The target is the putative transcriptional regulatory protein NarL from Acidithrix ferrooxidans.

Target sequence: MRIVIADDSDEYREALIHAISNYPQLIVVGAAKNGAELIEMCDSTAPDIAMTDIRMPIIDGLSAIKKISKNHPKTLLVAFSTANTAPIKQEAIMAGAHIFFSKDQTMVALQGIYENYKIEMSQRPEEKQPE

Starting minibinder: HVTFESFERRLRRELRRRGLHGVSDETVRETARLHLAAYRRAVREHPGPEAERFLLRRAVSAAALQSHIDRAAAQ

Modelled complex:
């Protein structure tokens, strides 16, 4: 499973890459610092999962989620933030995110994302052979 | 019309059908609250079962993830 991640914090991005490395079936194929980079990396790599902070400079994560949701409907979109309020979560879901988590629960969320990924992918319309 | 209560019932039913047991009532209600507006908008703008089914599946995945987080935090 191929993942693009995005966060403007160098420290969090590196920590997230290290956490993902504990799951040998998950491969980081891009690490973006802003929403524009995230969109470009999703376009070039077509990842299975895109994980992004919703608050980033230049182009924020919500704007990137909206575009990726339209252009890459098979990509699982995961939003995260240091803030954990209902309005922030609702904004992410309305933009097209499948899942939201607070950054302080990254390790647990990552495990749960992997376990639930198959359910989301197996129920997309193109699962069957075209015939 | 899609009400909070009808959406909550559909979410709970789908969790049961998929064998995703142990998702608390609070988690189901919170997930329904977060996803209801997107679900209503999709149903209104894209008539037909496809949009409804997609948004329901998204809510099911979110509820399962939140339940997993809650169980791990209780350890």
């Amino acid at each position: 499973m191929r993942i693009v991640i995005a966060d403007d914090s160098d420290e969090y991005r590196e920590a997230l890459i290290h956490a993902i490395s504990n799951y040998p079936q998950l491969i980081v194929v891009g690490a973006a610092k802003n929403g524009a980079e995230l969109i470009e990396m999703c376009d070039s790599t077509a990842p299975d999962i895109a994980m992004t902070d919703i608050r980033m400079p230049i182009i924020d994560g919500l704007s990137a989620i909206k575009k990726i949701s339209k252009n890459h409907p098979k990509t699982l979109l995961v939003a995260f933030s240091t803030a954990n309020t209902a309005p922030i979560k609702q904004e992410a879901i309305m933009a097209g995110a499948h899942i939201f988590f607070s950054k302080d629960q990254t390790m647990v969320a990552l495990q749960g994302i992997y376990e639930n990924y198959k359910i989301e992918m197996s129920q997309r319309p193109e699962e069957k052979q075209p015939e | 019309h899609v009400t909070f209560e009808s959406f909550e019932r559909r979410l709970r039913r789908e969790l049961r059908r998929r064998g995703l047991h142990g998702v608390s009532d609070e988690t189901v209600r919170e997930t329904a609250r977060l996803h209801l507006a997107a679900y209503r908008r999709a149903v209104r703008e894209h008539p037909g079962p496809e949009a409804e089914r997609f948004l329901l599946r998204r809510a099911v995945s979110a509820a399962a993830l939140q339940s997993h987080i809650d169980r791990a935090a209780a350890q």

Every structure and binding outcome here is a computed prediction, with no affinity measurement behind it.

Q: What does R57N, in the binder's third helix, do to the starting design?

A: The score is essentially unchanged. A long, positive side chain becomes short and neutral, but neither version can be placed reliably on the target. The starting design remains the reference, the design that each new variant is built from and compared with.

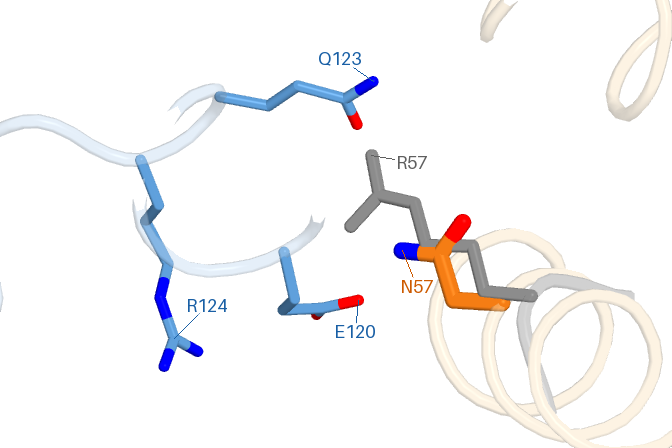
R57N, with the old side chain in gray, the new one in orange, and target residues Glu120, Gln123 and Arg124 in blue. Only one of the repeated predictions is pictured each time, with dashes for its possible hydrogen bonds; the text counts only contacts that most of the models share.

Q: How does L34K, in the second helix, fare?

A: The calculation has no real preference. Trading a hydrophobic leucine for a charged lysine leaves the binding mode unresolved, and Leu34 stays.

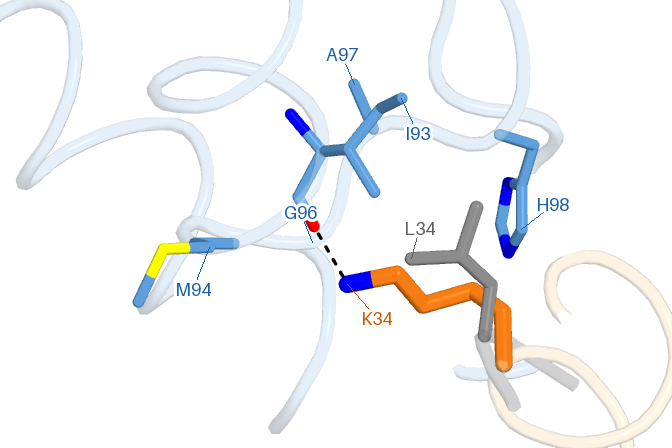
L34K near target Ile93, Met94 and His98, with the old binder laid onto the new pose.

Q: What about R41M/A62L, in the second and third helices?

A: This variant is about level with the reference by the score. Both substitutions add hydrophobic character, yet no dependable interface emerges, and neither is kept.

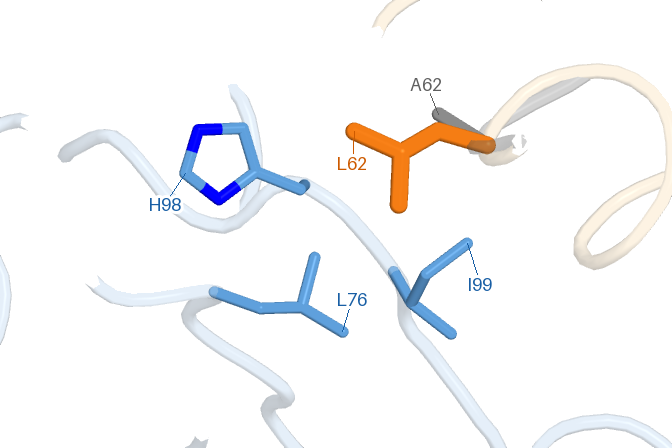
A62L near target Leu76, His98 and Ile99, with the old binder laid onto the new pose.

Q: What happens with R57T/A62S, both in the third helix?

A: The pair is favored by the calculation and becomes the reference. The binder now has a credible placement: its Thr57 rests against target Glu120 and Gln123 and hydrogen-bonds to the latter, while its Ser62 grazes target Ile99. Threonine's hydroxyl and methyl groups plausibly suit that mix of bonding and packing, but the substitutions arrive together, so this variant cannot credit either alone.

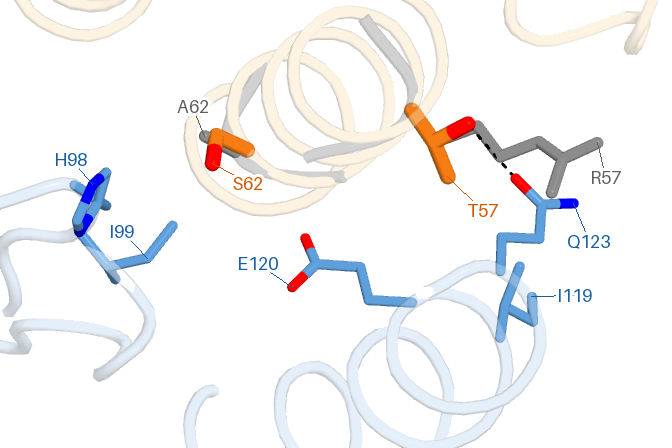
R57T/A62S with target His98, Ile99, Glu120 and Gln123, the old binder laid onto the new pose.

Q: How does the second helix respond to H35Y?

A: The variant is inferior by the score and is set aside. The binder's His35 lies against target His98, whereas with tyrosine the docking becomes uncertain. The larger ring may be hard to accommodate in this arrangement.

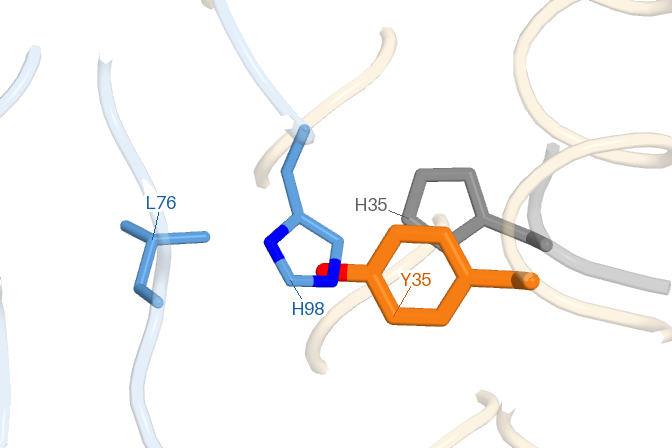
H35Y beside target Leu76 and His98.

Q: What does E30M, earlier in that helix, do?

A: The calculation disfavors it. The binder's Glu30 only brushes target Gln90 and Ile93, and although methionine might seem a natural partner for isoleucine, the complex loses its well-defined arrangement.

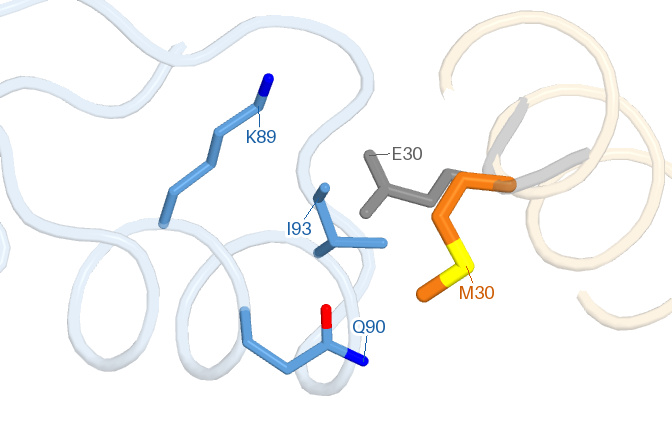
E30M near target Lys89, Gln90 and Ile93, with the variant laid onto the earlier pose.

Q: And a small polar residue there, with E30S?

A: This too is inferior by the score, with no reliable placement, so Glu30 stays. Its faint contacts explain neither result. Both replacements remove a negative charge, which may matter to the binder's own helix or to longer-range attraction.

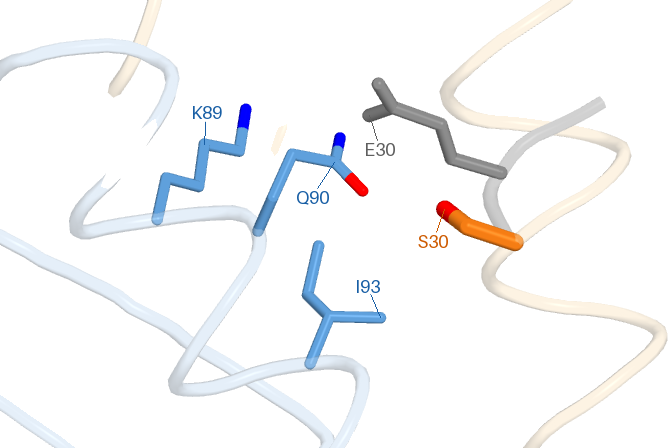
E30S near target Lys89, Gln90 and Ile93.

Q: What comes of E30G/D70E?

A: The pair is strongly disfavored, and the binding mode becomes unclear. In the reference, Asp70 on the third helix forms a salt bridge with target Lys89. Glutamate could put that charge out of position, and glycine could loosen the second helix, but the effects cannot be separated here.

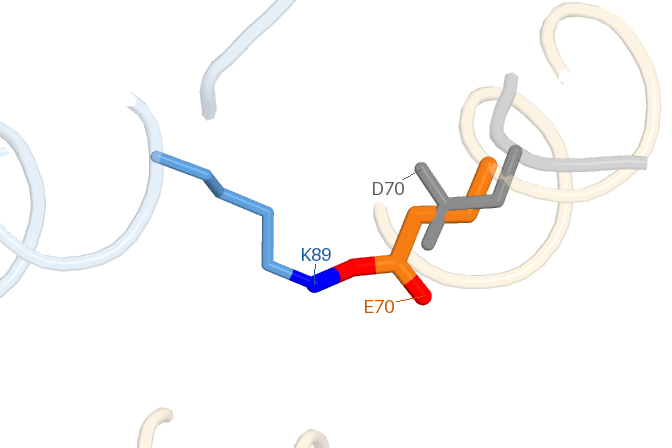
D70E beside target Lys89.

Q: How does R58T/D70Y, in the third helix, compare?

A: It is far inferior by the score and has no trustworthy docking. In the reference, Arg58 packs against target Glu120, forms a salt bridge with it, and hydrogen-bonds to the backbone of target Lys74. The variant removes the charged partners of both Glu120 and Lys89, a likely cause of the drop.

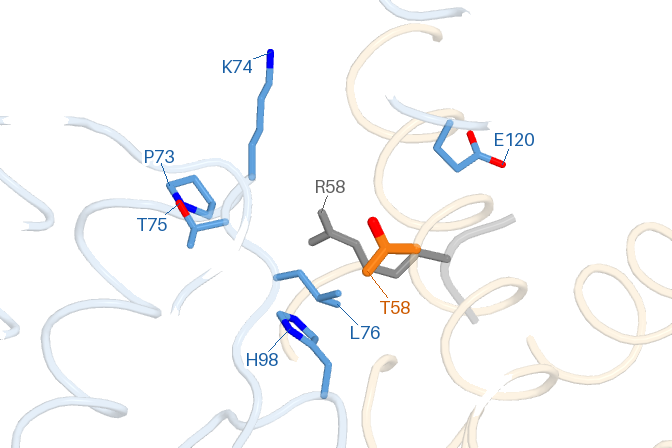
R58T among target Lys74, Thr75, Leu76, His98 and Glu120.

Q: What does R58Y do by itself?

A: The calculation strongly disfavors it, and the placement is again uncertain, even with Asp70 intact. Tyrosine offers bulk and a hydroxyl but no positive charge. Arginine's ability to reach both an acidic side chain and the target backbone therefore seems important, and it stays.

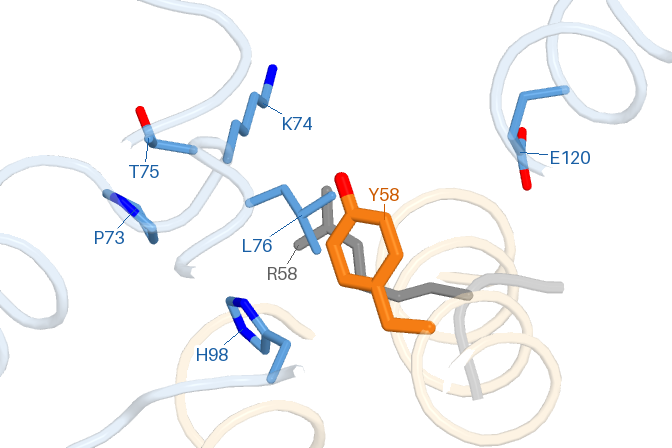
R58Y among target Lys74, Thr75, Leu76, His98 and Glu120.

Q: What about F54E, one turn earlier in the third helix?

A: By the score, it is inferior to the reference. The binder's Phe54 leans on target Arg124. Glutamate could in principle pair with that arginine, but no dependable complex is predicted, suggesting that the ring's broad surface is more useful here than an opposite charge.

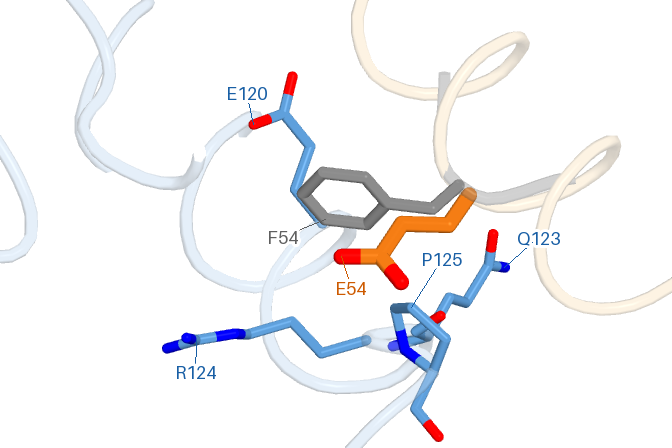
F54E near target Glu120, Gln123 and Arg124, with the variant laid onto the earlier pose.

Q: How does S62T fare?

A: It is superior by the score and is carried into the reference. Where serine only skims target Ile99, threonine packs against both His98 and Ile99. The added methyl group probably fills a small gap between the binder's third helix and the target.

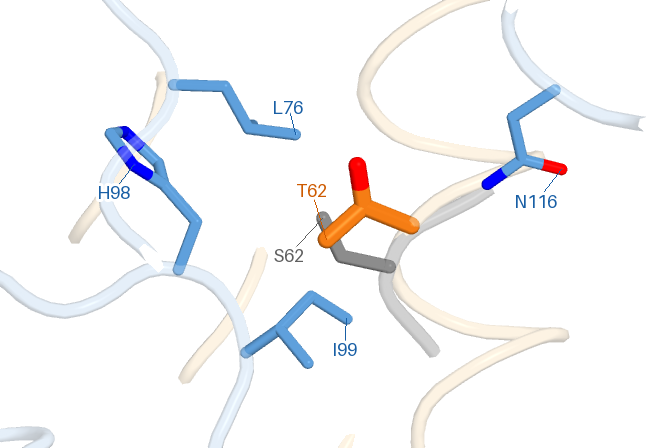
S62T with target Leu76, His98, Ile99 and Asn116.

Q: What does D70E do on its own?

A: It is heavily disfavored by the calculation. The charge is the same and the side chain just one methylene longer, yet the binder no longer docks convincingly. The salt bridge to target Lys89 may depend on aspartate's shorter reach, and Asp70 is retained.

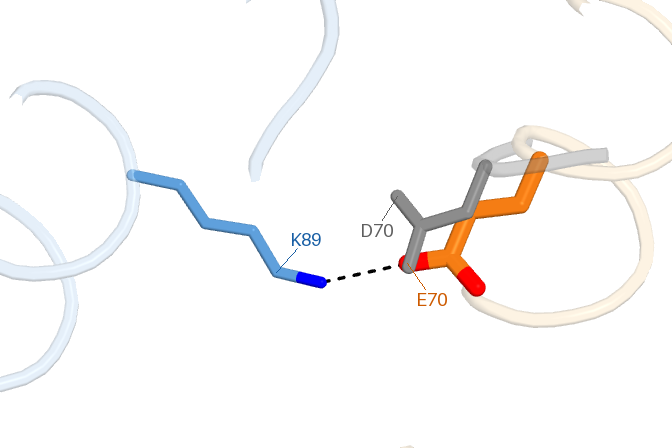
D70E next to target Lys89.

Q: What does H35Y do with Thr62 in place?

A: The variant is far superior by the score and becomes the reference. Tyr35 keeps the contact with target His98, adds packing against Ile93, and hydrogen-bonds to the His98 backbone.

The whole binder also shifts. Its Arg18, in the first helix, now hydrogen-bonds to target Asn116 and lies against Ile119. Its Leu34 leaves target Gly96 and His98 for Gln90, and its Glu30 comes away from target Ile93. Only S62T distinguishes this from the earlier, disfavored H35Y variant, so threonine apparently helps the binder sit where tyrosine's length and hydroxyl can be used.

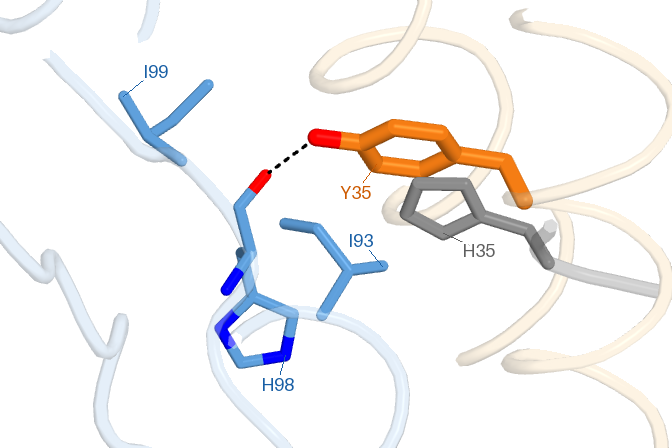
H35Y with target Ile93, His98 and Ile99, the old binder laid onto the new pose.

Q: What happens with E45L/T57R?

A: The calculation strongly disfavors the pair, and neither is kept. Glu45, in the second helix, lightly touches target Ser69 and Lys70, while leucine finds no consistent partner. Arg57 packs against target Gln123, which Thr57 only grazes. However, the binder moves, losing the Arg18 contacts with target Asn116 and Ile119 and the Leu34 contact with target Gln90. Leu34 returns to target Gly96 and His98, and binder Ile69 meets target Phe101.

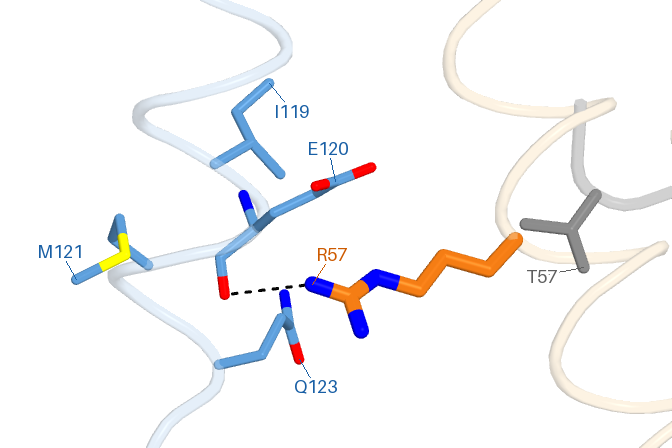
T57R with target Ile119, Glu120, Met121 and Gln123.

Q: And T57R alone?

A: It is far inferior by the score, so this substitution is enough for a large loss without E45L. Both threonine and arginine make only glancing contact with target Gln123, which explains little. The binder again shifts, parting its Arg18 from target Asn116 and Ile119 and its Leu34 from target Gln90. Thr57 stays, and its value may lie in the overall placement it allows.

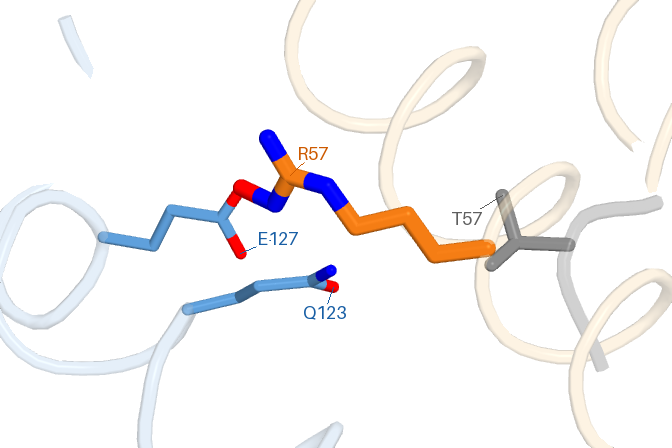
T57R near target Gln123 and Glu127.

Q: What does A72E, near the end of the third helix, do?

A: The variant is strongly disfavored and is dropped. Alanine and glutamate both just skim target Gln105 and Val108, so the local contacts give no clear reason. Elsewhere, binder Glu30 gains a hydrogen bond to target Gln90, but the same Arg18 and Leu34 contacts disappear as the binder shifts. That recurring loss suggests the rearrangement is what costs it.

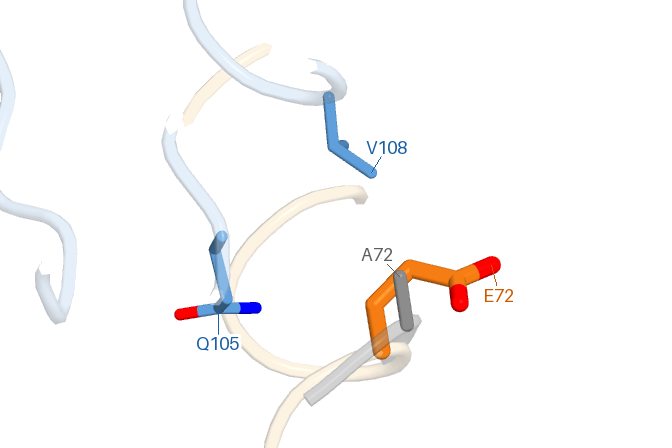
A72E beside target Gln105 and Val108.

The best design overall is H35Y/R57T/A62T, far superior to the start by the score and with a confidently predicted interface.

Final sequence: HVTFESFERRLRRELRRRGLHGVSDETVRETARLYLAAYRRAVREHPGPEAERFLLTRAVSTAALQSHIDRAAAQ

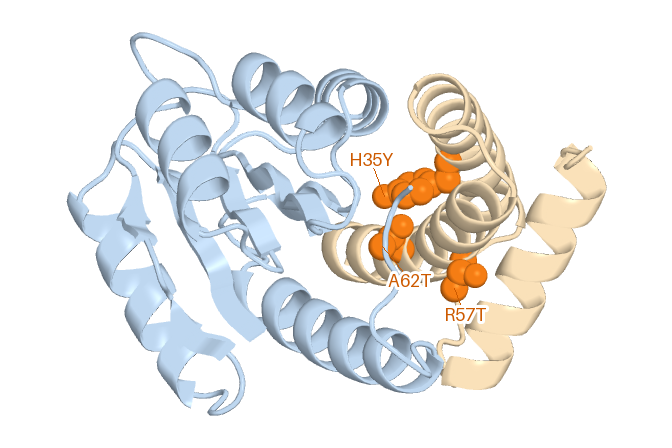
The whole final complex, with the target in pale blue, the binder in pale orange, and the H35Y/R57T/A62T side chains as orange spheres.

The predictions favor a binder whose third helix carries most of the interface, with well-placed charges. Arg58 pairs with target Glu120 and hydrogen-bonds to the backbone of Lys74 and Thr75, despite the nearby positive charge of target Arg124. Asp70 pairs with target Lys89. Between them, a compact, branched Thr62 fits against target His98 and Ile99. The model also has binder Leu65 against target Ile99, Gly112 and Ile113, Ser61 bonding to target Asn116, and Gln66 bonding to the backbone of target Phe100, though no variant tests these positions.

On the second helix, the predictions favor tyrosine at 35 when Thr62 accompanies it, with Leu34 lying across target Gln90, Ile93 and Met94. This arrangement also brings the binder's Arg18 to target Asn116 and Ile119. Glutamate at 30 and an aromatic ring at 54, which now rests on target Lys74, are preferred to the replacements tried.

The calculation argues against exchanging Arg58 for tyrosine, lengthening Asp70, or putting a long, charged side chain in place of Thr57 or Ala72. Those last two sit at the fringe of the interface, yet changing them can shift the whole binder and weaken its predicted binding.